# A minibinder against a bacterial DUF1828 domain-containing protein

The binder covered a target surface where a largely hydrophobic helical patch met a more polar stretch of strands and loops.

Target sequence: MDRFLNLIKESFDGKIDIYPRREGLFQLILPVFYEDGDMVDVYIRQSPDNKEKIRISDCGMTLMRLSYTYDISSPSGEKIFETILSQNGTLNQDGNLYLESTPELIYQNIMQFIGCQQKICTMRL

Starting 91-residue binder: DRPIDLARALFRQNPDSAIAFRIWFKRRIQESKDNDDPIASPRKLEEFIRDYFGEDDDLANELIDEVKDFSSVKIISLLRKMLKLADEFIN

Initially, binder I29, I39 and I76 gathered around target M64, while binder A40 and S72 met target D94. All structures and outcomes here are computational predictions, plausible but not measured by experiment. Each trial made replacements in the template, the best binder so far.

## Trial 1: I29V+K33E+K84S

I29 rested on target M61 and M64, K33 grazed target R21, L25, Y43 and C59, and K84 brushed target Y68. The calculation disfavored the variant and could not place it reliably. Valine may have underfilled the space by the methionines, but no replacement was tested alone.

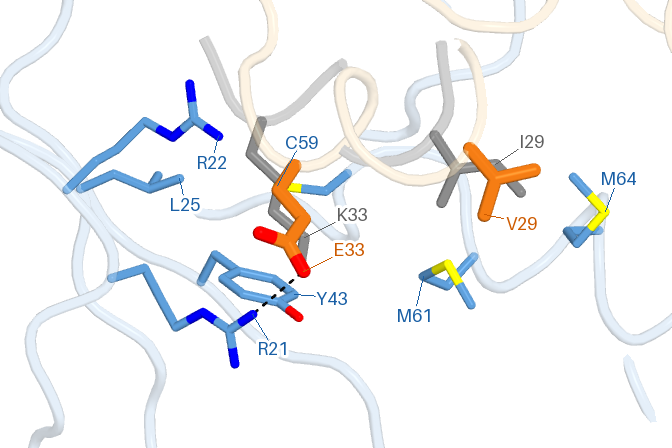
K33E and I29V near target R21, Y43, M61 and M64, with old side chains gray, new ones orange and target residues blue. Dashes in these pictures mark polar contacts in a single prediction; the text follows the consensus of the predictions, so the two can differ.

## Trial 2: A40E+K81F+K84M

A40 lay against target D94, sharing a backbone hydrogen bond. K81 formed a salt bridge with target D71, and K84 brushed target Y68. Predicted affinity was lower, and the pose was uncertain. Acid beside acid at D94 and removal of the bridging lysine were both plausible costs.

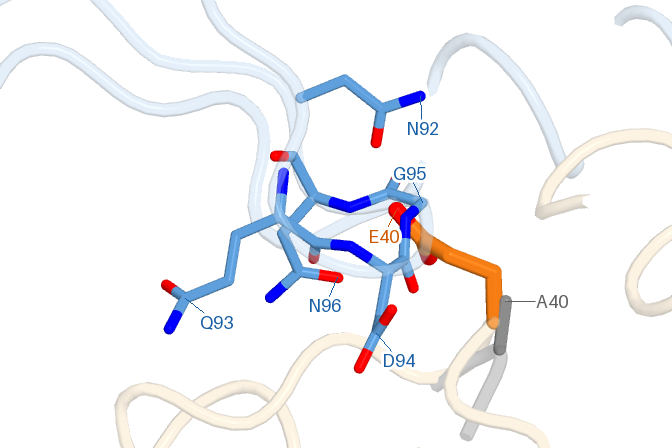
A40E near target Q93, D94 and G95, with the variant laid onto the earlier pose.

## Trial 3: A40K

Lysine replaced the alanine beside target D94. The variant underperformed in silico, with no dependable pose. Since opposite charge did not help, size may have mattered more at this close backbone contact.

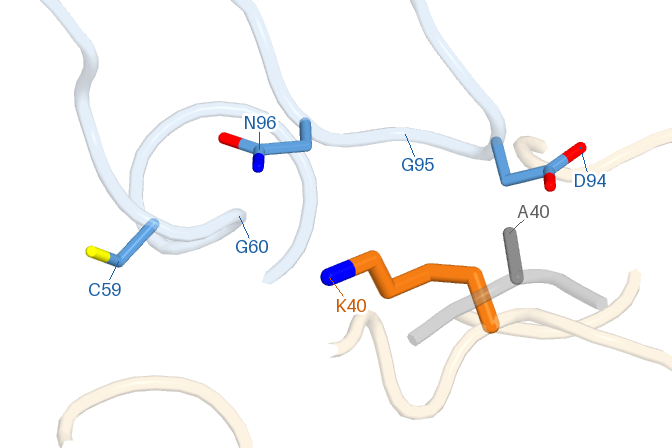
A40K near target D94, G95 and N96.

## Trial 4: A40L+K81N

A40 adjoined target D94, and K81 paired with target D71. This design was predicted to bind worse, and its placement was unresolved. Leucine may have crowded the loop, although asparagine also removed the charge needed for the salt bridge.

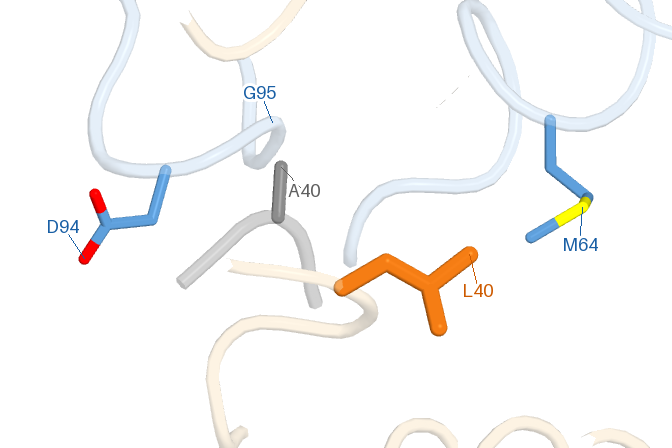
A40L near target M64, D94 and G95.

## Trial 5: K33L+S72P

K33 skimmed the target around R21 and Y43, while S72 hydrogen-bonded to target N92 and touched D94. The pair was disfavored by the calculation, leaving no trustworthy pose. Proline lacks serine's hydroxyl and constrains the backbone, but its effect could not be separated from leucine's.

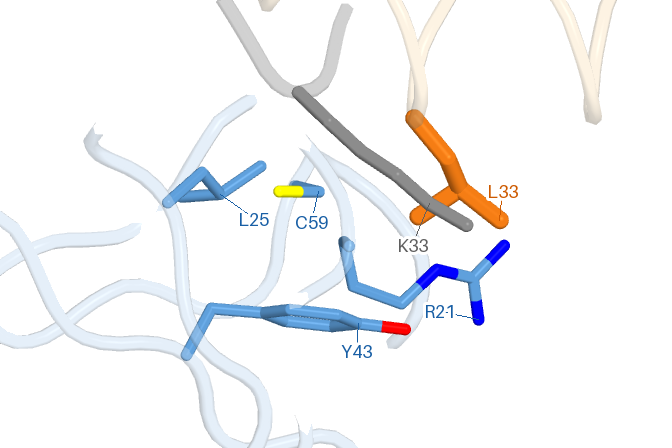
K33L near target R21, L25, Y43 and C59.

## Trial 6: I39T

I39 reached from a binder loop onto target G60 and M64. With threonine, predicted affinity fell and no clear pose emerged. A smaller, more polar side chain probably covered this nonpolar spot poorly.

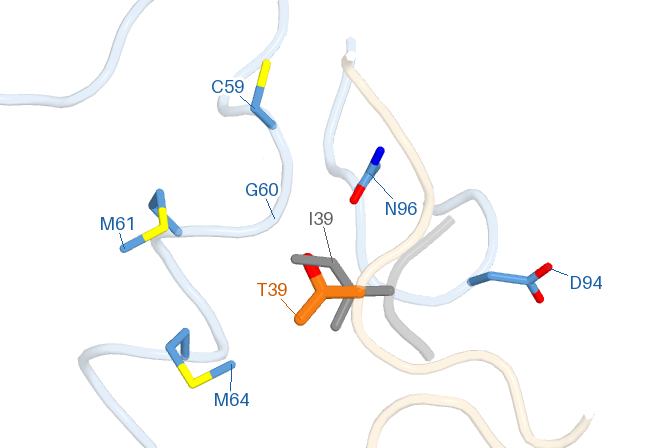
I39T near target G60, M61 and M64.

## Trial 7: S32L

S32, in the binder's second helix, hydrogen-bonded to the backbone of target C59. Leucine underperformed in silico, and the model could not position the binder with confidence. The site likely needed a small side chain capable of that bond.

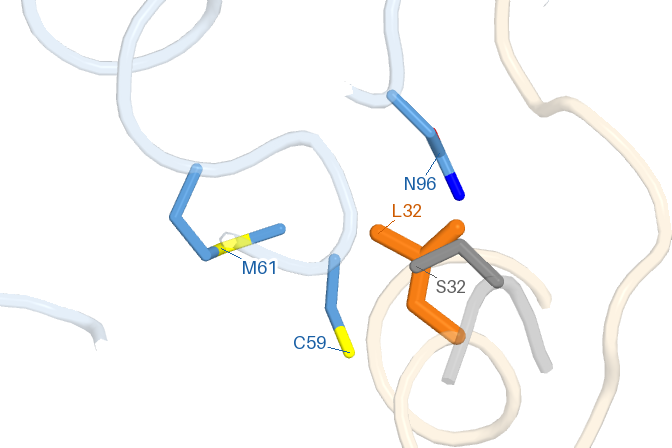
S32L near target C59, M61 and N96, with the variant laid onto the earlier pose.

## Trial 8: K33Q+I39R

K33 lay lightly against the target near R21, and I39 covered target G60 and M64. The calculation disfavored the combination and left its pose in doubt. Arginine may have been too polar for position 39, as threonine seemed to be, though glutamine could have contributed.

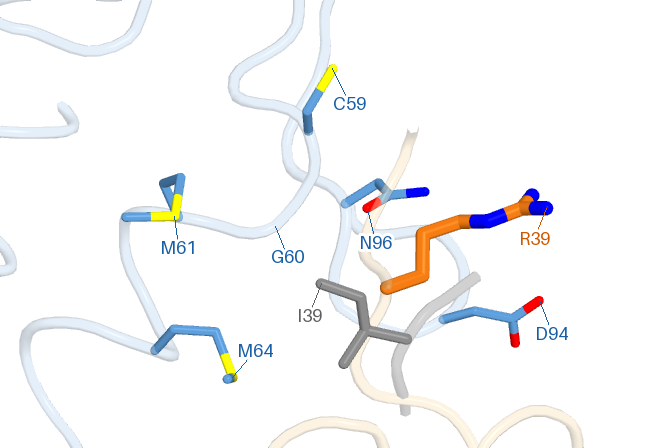
I39R near target G60, M64 and D94.

## Trial 9: N35Y

N35, at the end of the binder's second helix, only grazed target R45. With tyrosine, predicted affinity was much higher, and N35Y entered the template. The new side chain lay against target R22 and E23. Binder K33 gained a backbone hydrogen bond to target R21, and binder D34 rested on target R22 with a backbone-to-backbone bond. The broad ring probably used the aliphatic stems of the charged target residues, helping the neighboring backbone settle.

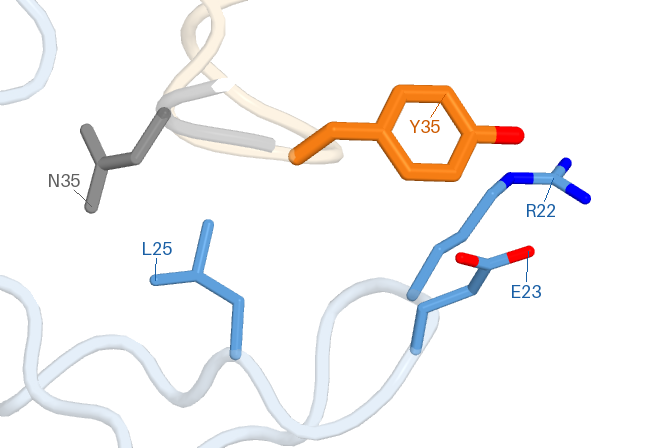
N35Y near target R22, E23 and L25, with the old binder laid onto the new pose.

## Trial 10: R28V+D36E

R28 had no lasting target contact. D36 touched target L25 and C59, formed a salt bridge with R45, and hydrogen-bonded to S57 and N96. The variant was predicted to bind worse. Glutamate kept the bridge but lost the side-chain bond to target N96, and binder I39 lost its backbone bond to that residue. The longer acid may have displaced the loop, though R28V was not tested separately.

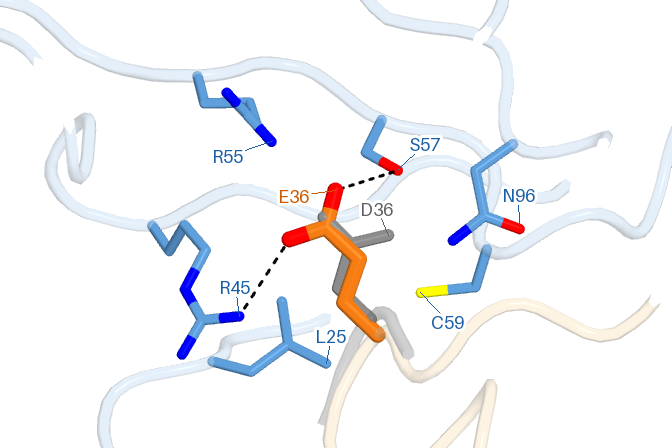
D36E near target R45, S57 and N96.

## Trial 11: P38H

P38 sat against target Q93 and D94. Predicted affinity was essentially unchanged, so the template kept proline. Histidine preserved these contacts and added a hydrogen bond to target D94, which perhaps did little more than replace bonds to water.

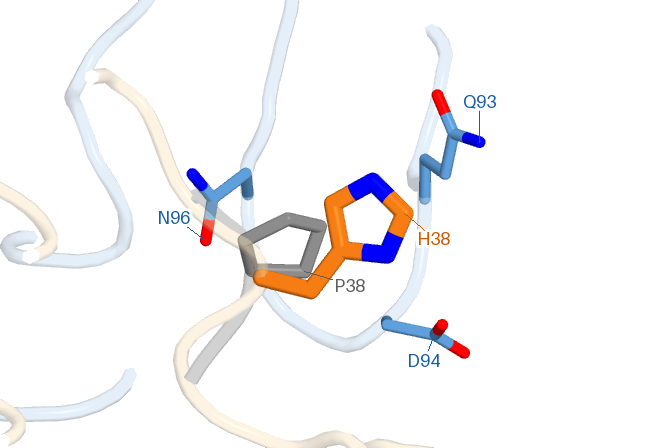
P38H near target Q93, D94 and N96.

## Trial 12: A40N+S41K+R80W

A40 bonded to the backbone of target D94, which S41 just reached. R80 lay on target S67 and Y68, hydrogen-bonding to S67 and the M64 backbone. The calculation strongly disfavored this set and found no reliable pose. Crowding at position 40 would fit earlier trials, but lysine or the bulky tryptophan could also have been responsible.

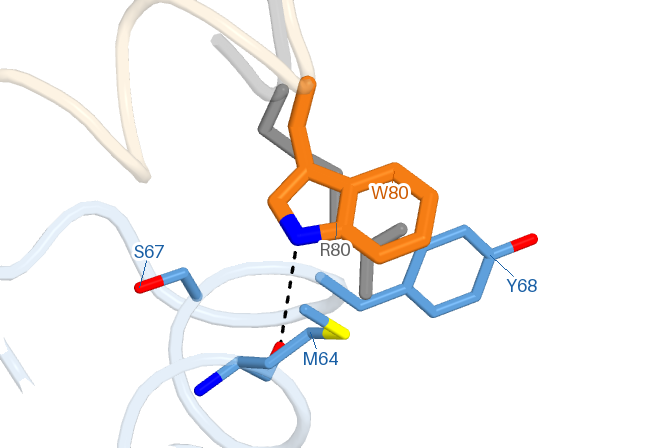
R80W near target M64, S67 and Y68.

## Trial 13: K33R+I39L+R80V

K33 touched target M61 and bonded through its backbone to R21. I39 covered target G60 and M64, with a backbone bond to N96, and R80 hydrogen-bonded to target M64 and S67. The variant outperformed the template in silico, and all three replacements were carried forward.

R33 added a hydrogen bond to target Y43, despite approaching the like-charged R21. L39 kept isoleucine's contacts. V80 gave up arginine's bonds but stayed on target S67 and Y68, while binder K84 settled onto Y68 and bonded to its backbone. The shorter valine may have made room for this, but individual contributions were unresolved.

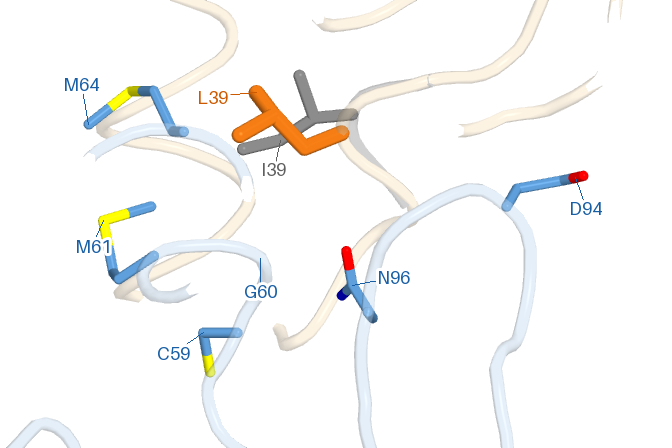
I39L near target G60, M64 and N96.

## Trial 14: D16E+V73L+V80R

D16 made no steady contact, V73 nestled against target I72, E78 and F81, and V80 lay on target S67 and Y68. Predicted affinity dropped. L73 additionally reached target L63, but binder I29 left target M64 and binder K84 lost its bond to target Y68. Larger side chains at 73 and 80 may together have shifted the binder.

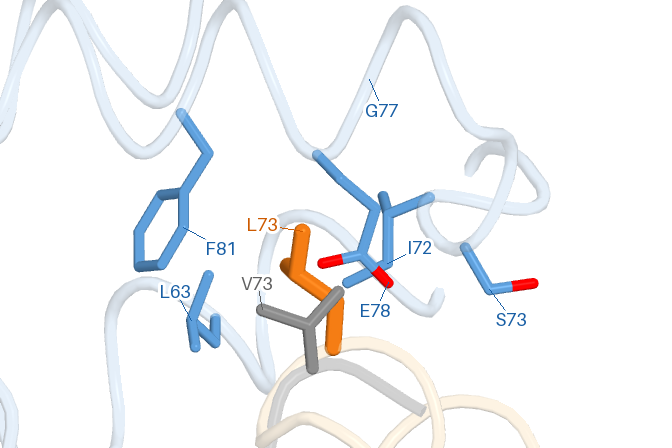
V73L near target L63, I72, E78 and F81.

## Trial 15: L39K

L39 covered target G60 and M64, its backbone bonded to N96. The lysine variant was predicted to bind far worse. The binder adopted another pose, in which K39 had no persistent target contact. Burying a polar group here was probably too costly, consistent with the threonine and arginine variants.

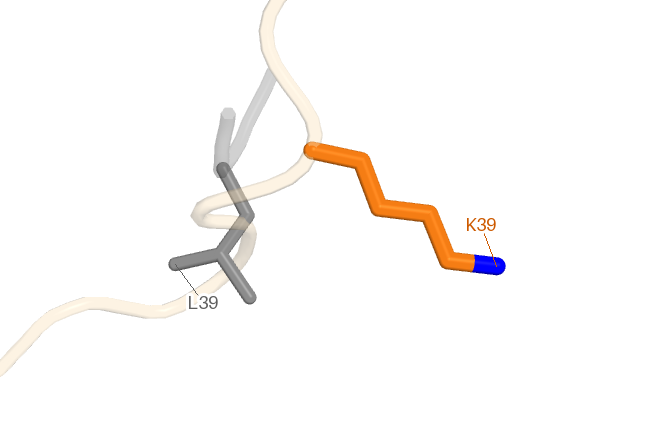
L39K, with the old binder laid onto the new pose and no target residues drawn.

## Trial 16: A40M

A40 shared a backbone hydrogen bond with target D94. Methionine underperformed in silico. It lost that bond and merely brushed D94, while binder D36 lost its backbone bond to target N96. Even a flexible side chain apparently pushed the loop away.

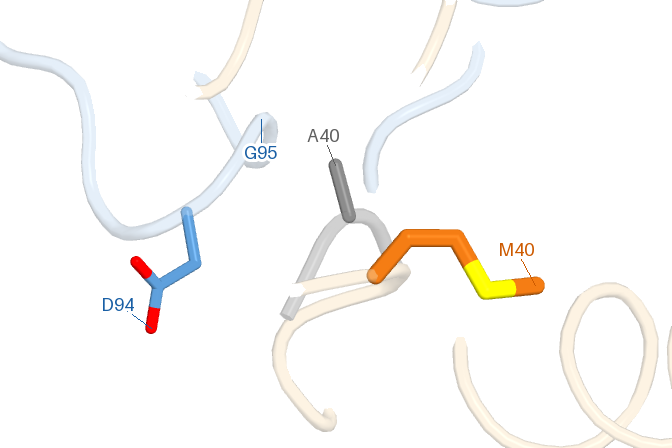
A40M near target D94 and G95.

## Trial 17: D36E+V73P

D36 linked target R45, S57 and N96, and V73 rested on target I72, E78 and F81. The calculation disfavored the pair. Proline retained valine's contacts, but the E36 side chain no longer bonded to target N96, and binder S32, D37 and L39 lost their bonds to it too. This again suggested an overlong acid, though proline may also have strained its helix.

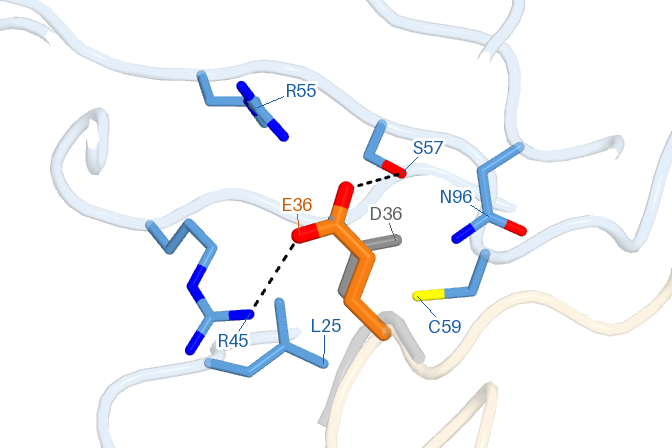
D36E near target R45, S57 and N96.

## Trial 18: Y35N+D36E+V80R

Y35 lay on target R22 and E23, D36 linked target R45, S57 and N96, and V80 touched target S67 and Y68. Predicted affinity was far lower. N35 made only glancing contacts, binder R33 lost its backbone bond to target R21, and E36 again lacked the side-chain bond to target N96. Given trial 9, losing tyrosine likely mattered, although the other replacements had also appeared in disfavored variants.

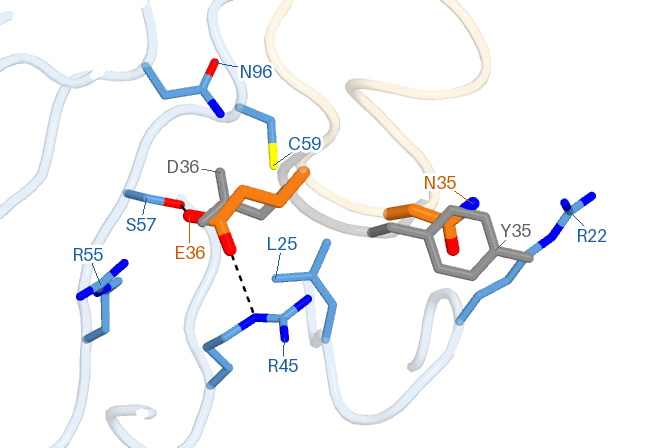
D36E and Y35N near target R22, R45, S57 and N96.

## Trial 19: I76M+L79M

I76 rested on target L63 and M64, while its helix neighbor L79 had no sustained target contact. The pair was predicted to bind better and joined the template. M76 touched the same residues, and M79 still made no steady contact, so the contacts did not explain the gain. Flexible methionine may simply have fitted more closely.

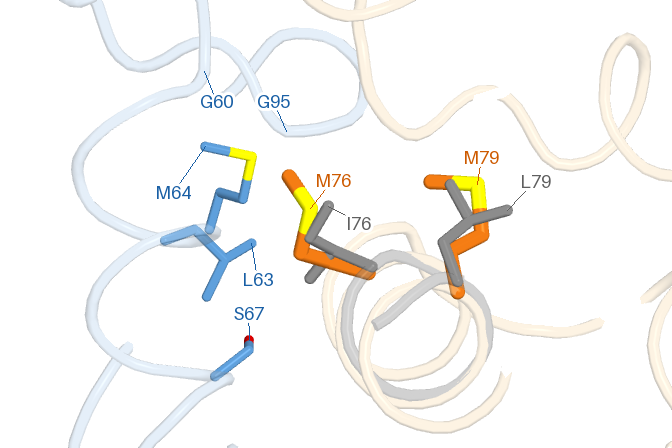
I76M and L79M near target L63, M64 and S67.

## The final design and what the target wants

The best design came from trial 19 and carried K33R+N35Y+I39L+I76M+L79M+R80V. It was predicted to bind far better than the start, with a confidently modelled interface.

Final sequence: DRPIDLARALFRQNPDSAIAFRIWFKRRIQESRDYDDPLASPRKLEEFIRDYFGEDDDLANELIDEVKDFSSVKIMSLMVKMLKLADEFIN

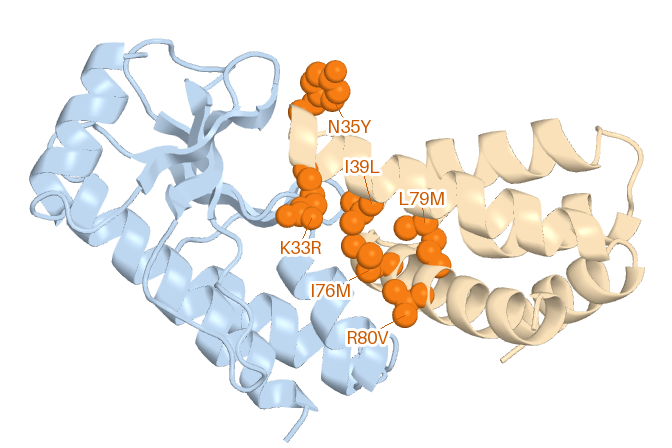
The final complex, with the target pale blue, the binder pale orange and side chains differing from the start as orange spheres.

The predictions favored tyrosine at binder position 35, against target R22 and E23, the only gain traced to a single replacement. They also favored nonpolar coverage of the helical patch: binder I29, L39 and M76 around target M64, V73 by target F81, and V80 by target Y68. The support for R33, L39, M76, M79 and V80 came only from combinations.

The polar side appeared to need short side chains. Binder S32 bonded to target C59 and N96, binder D36 to target R45, S57 and N96, and binder A40 to the backbone of target D94. Binder S72 and K81 kept their links to target N92 and D71, though neither was tested alone. Position 38 tolerated histidine.

The predictions argued against bulk at binder position 32, polar or charged side chains at 39, and anything larger than alanine at 40. Glutamate at 36 was disfavored in every combination tried.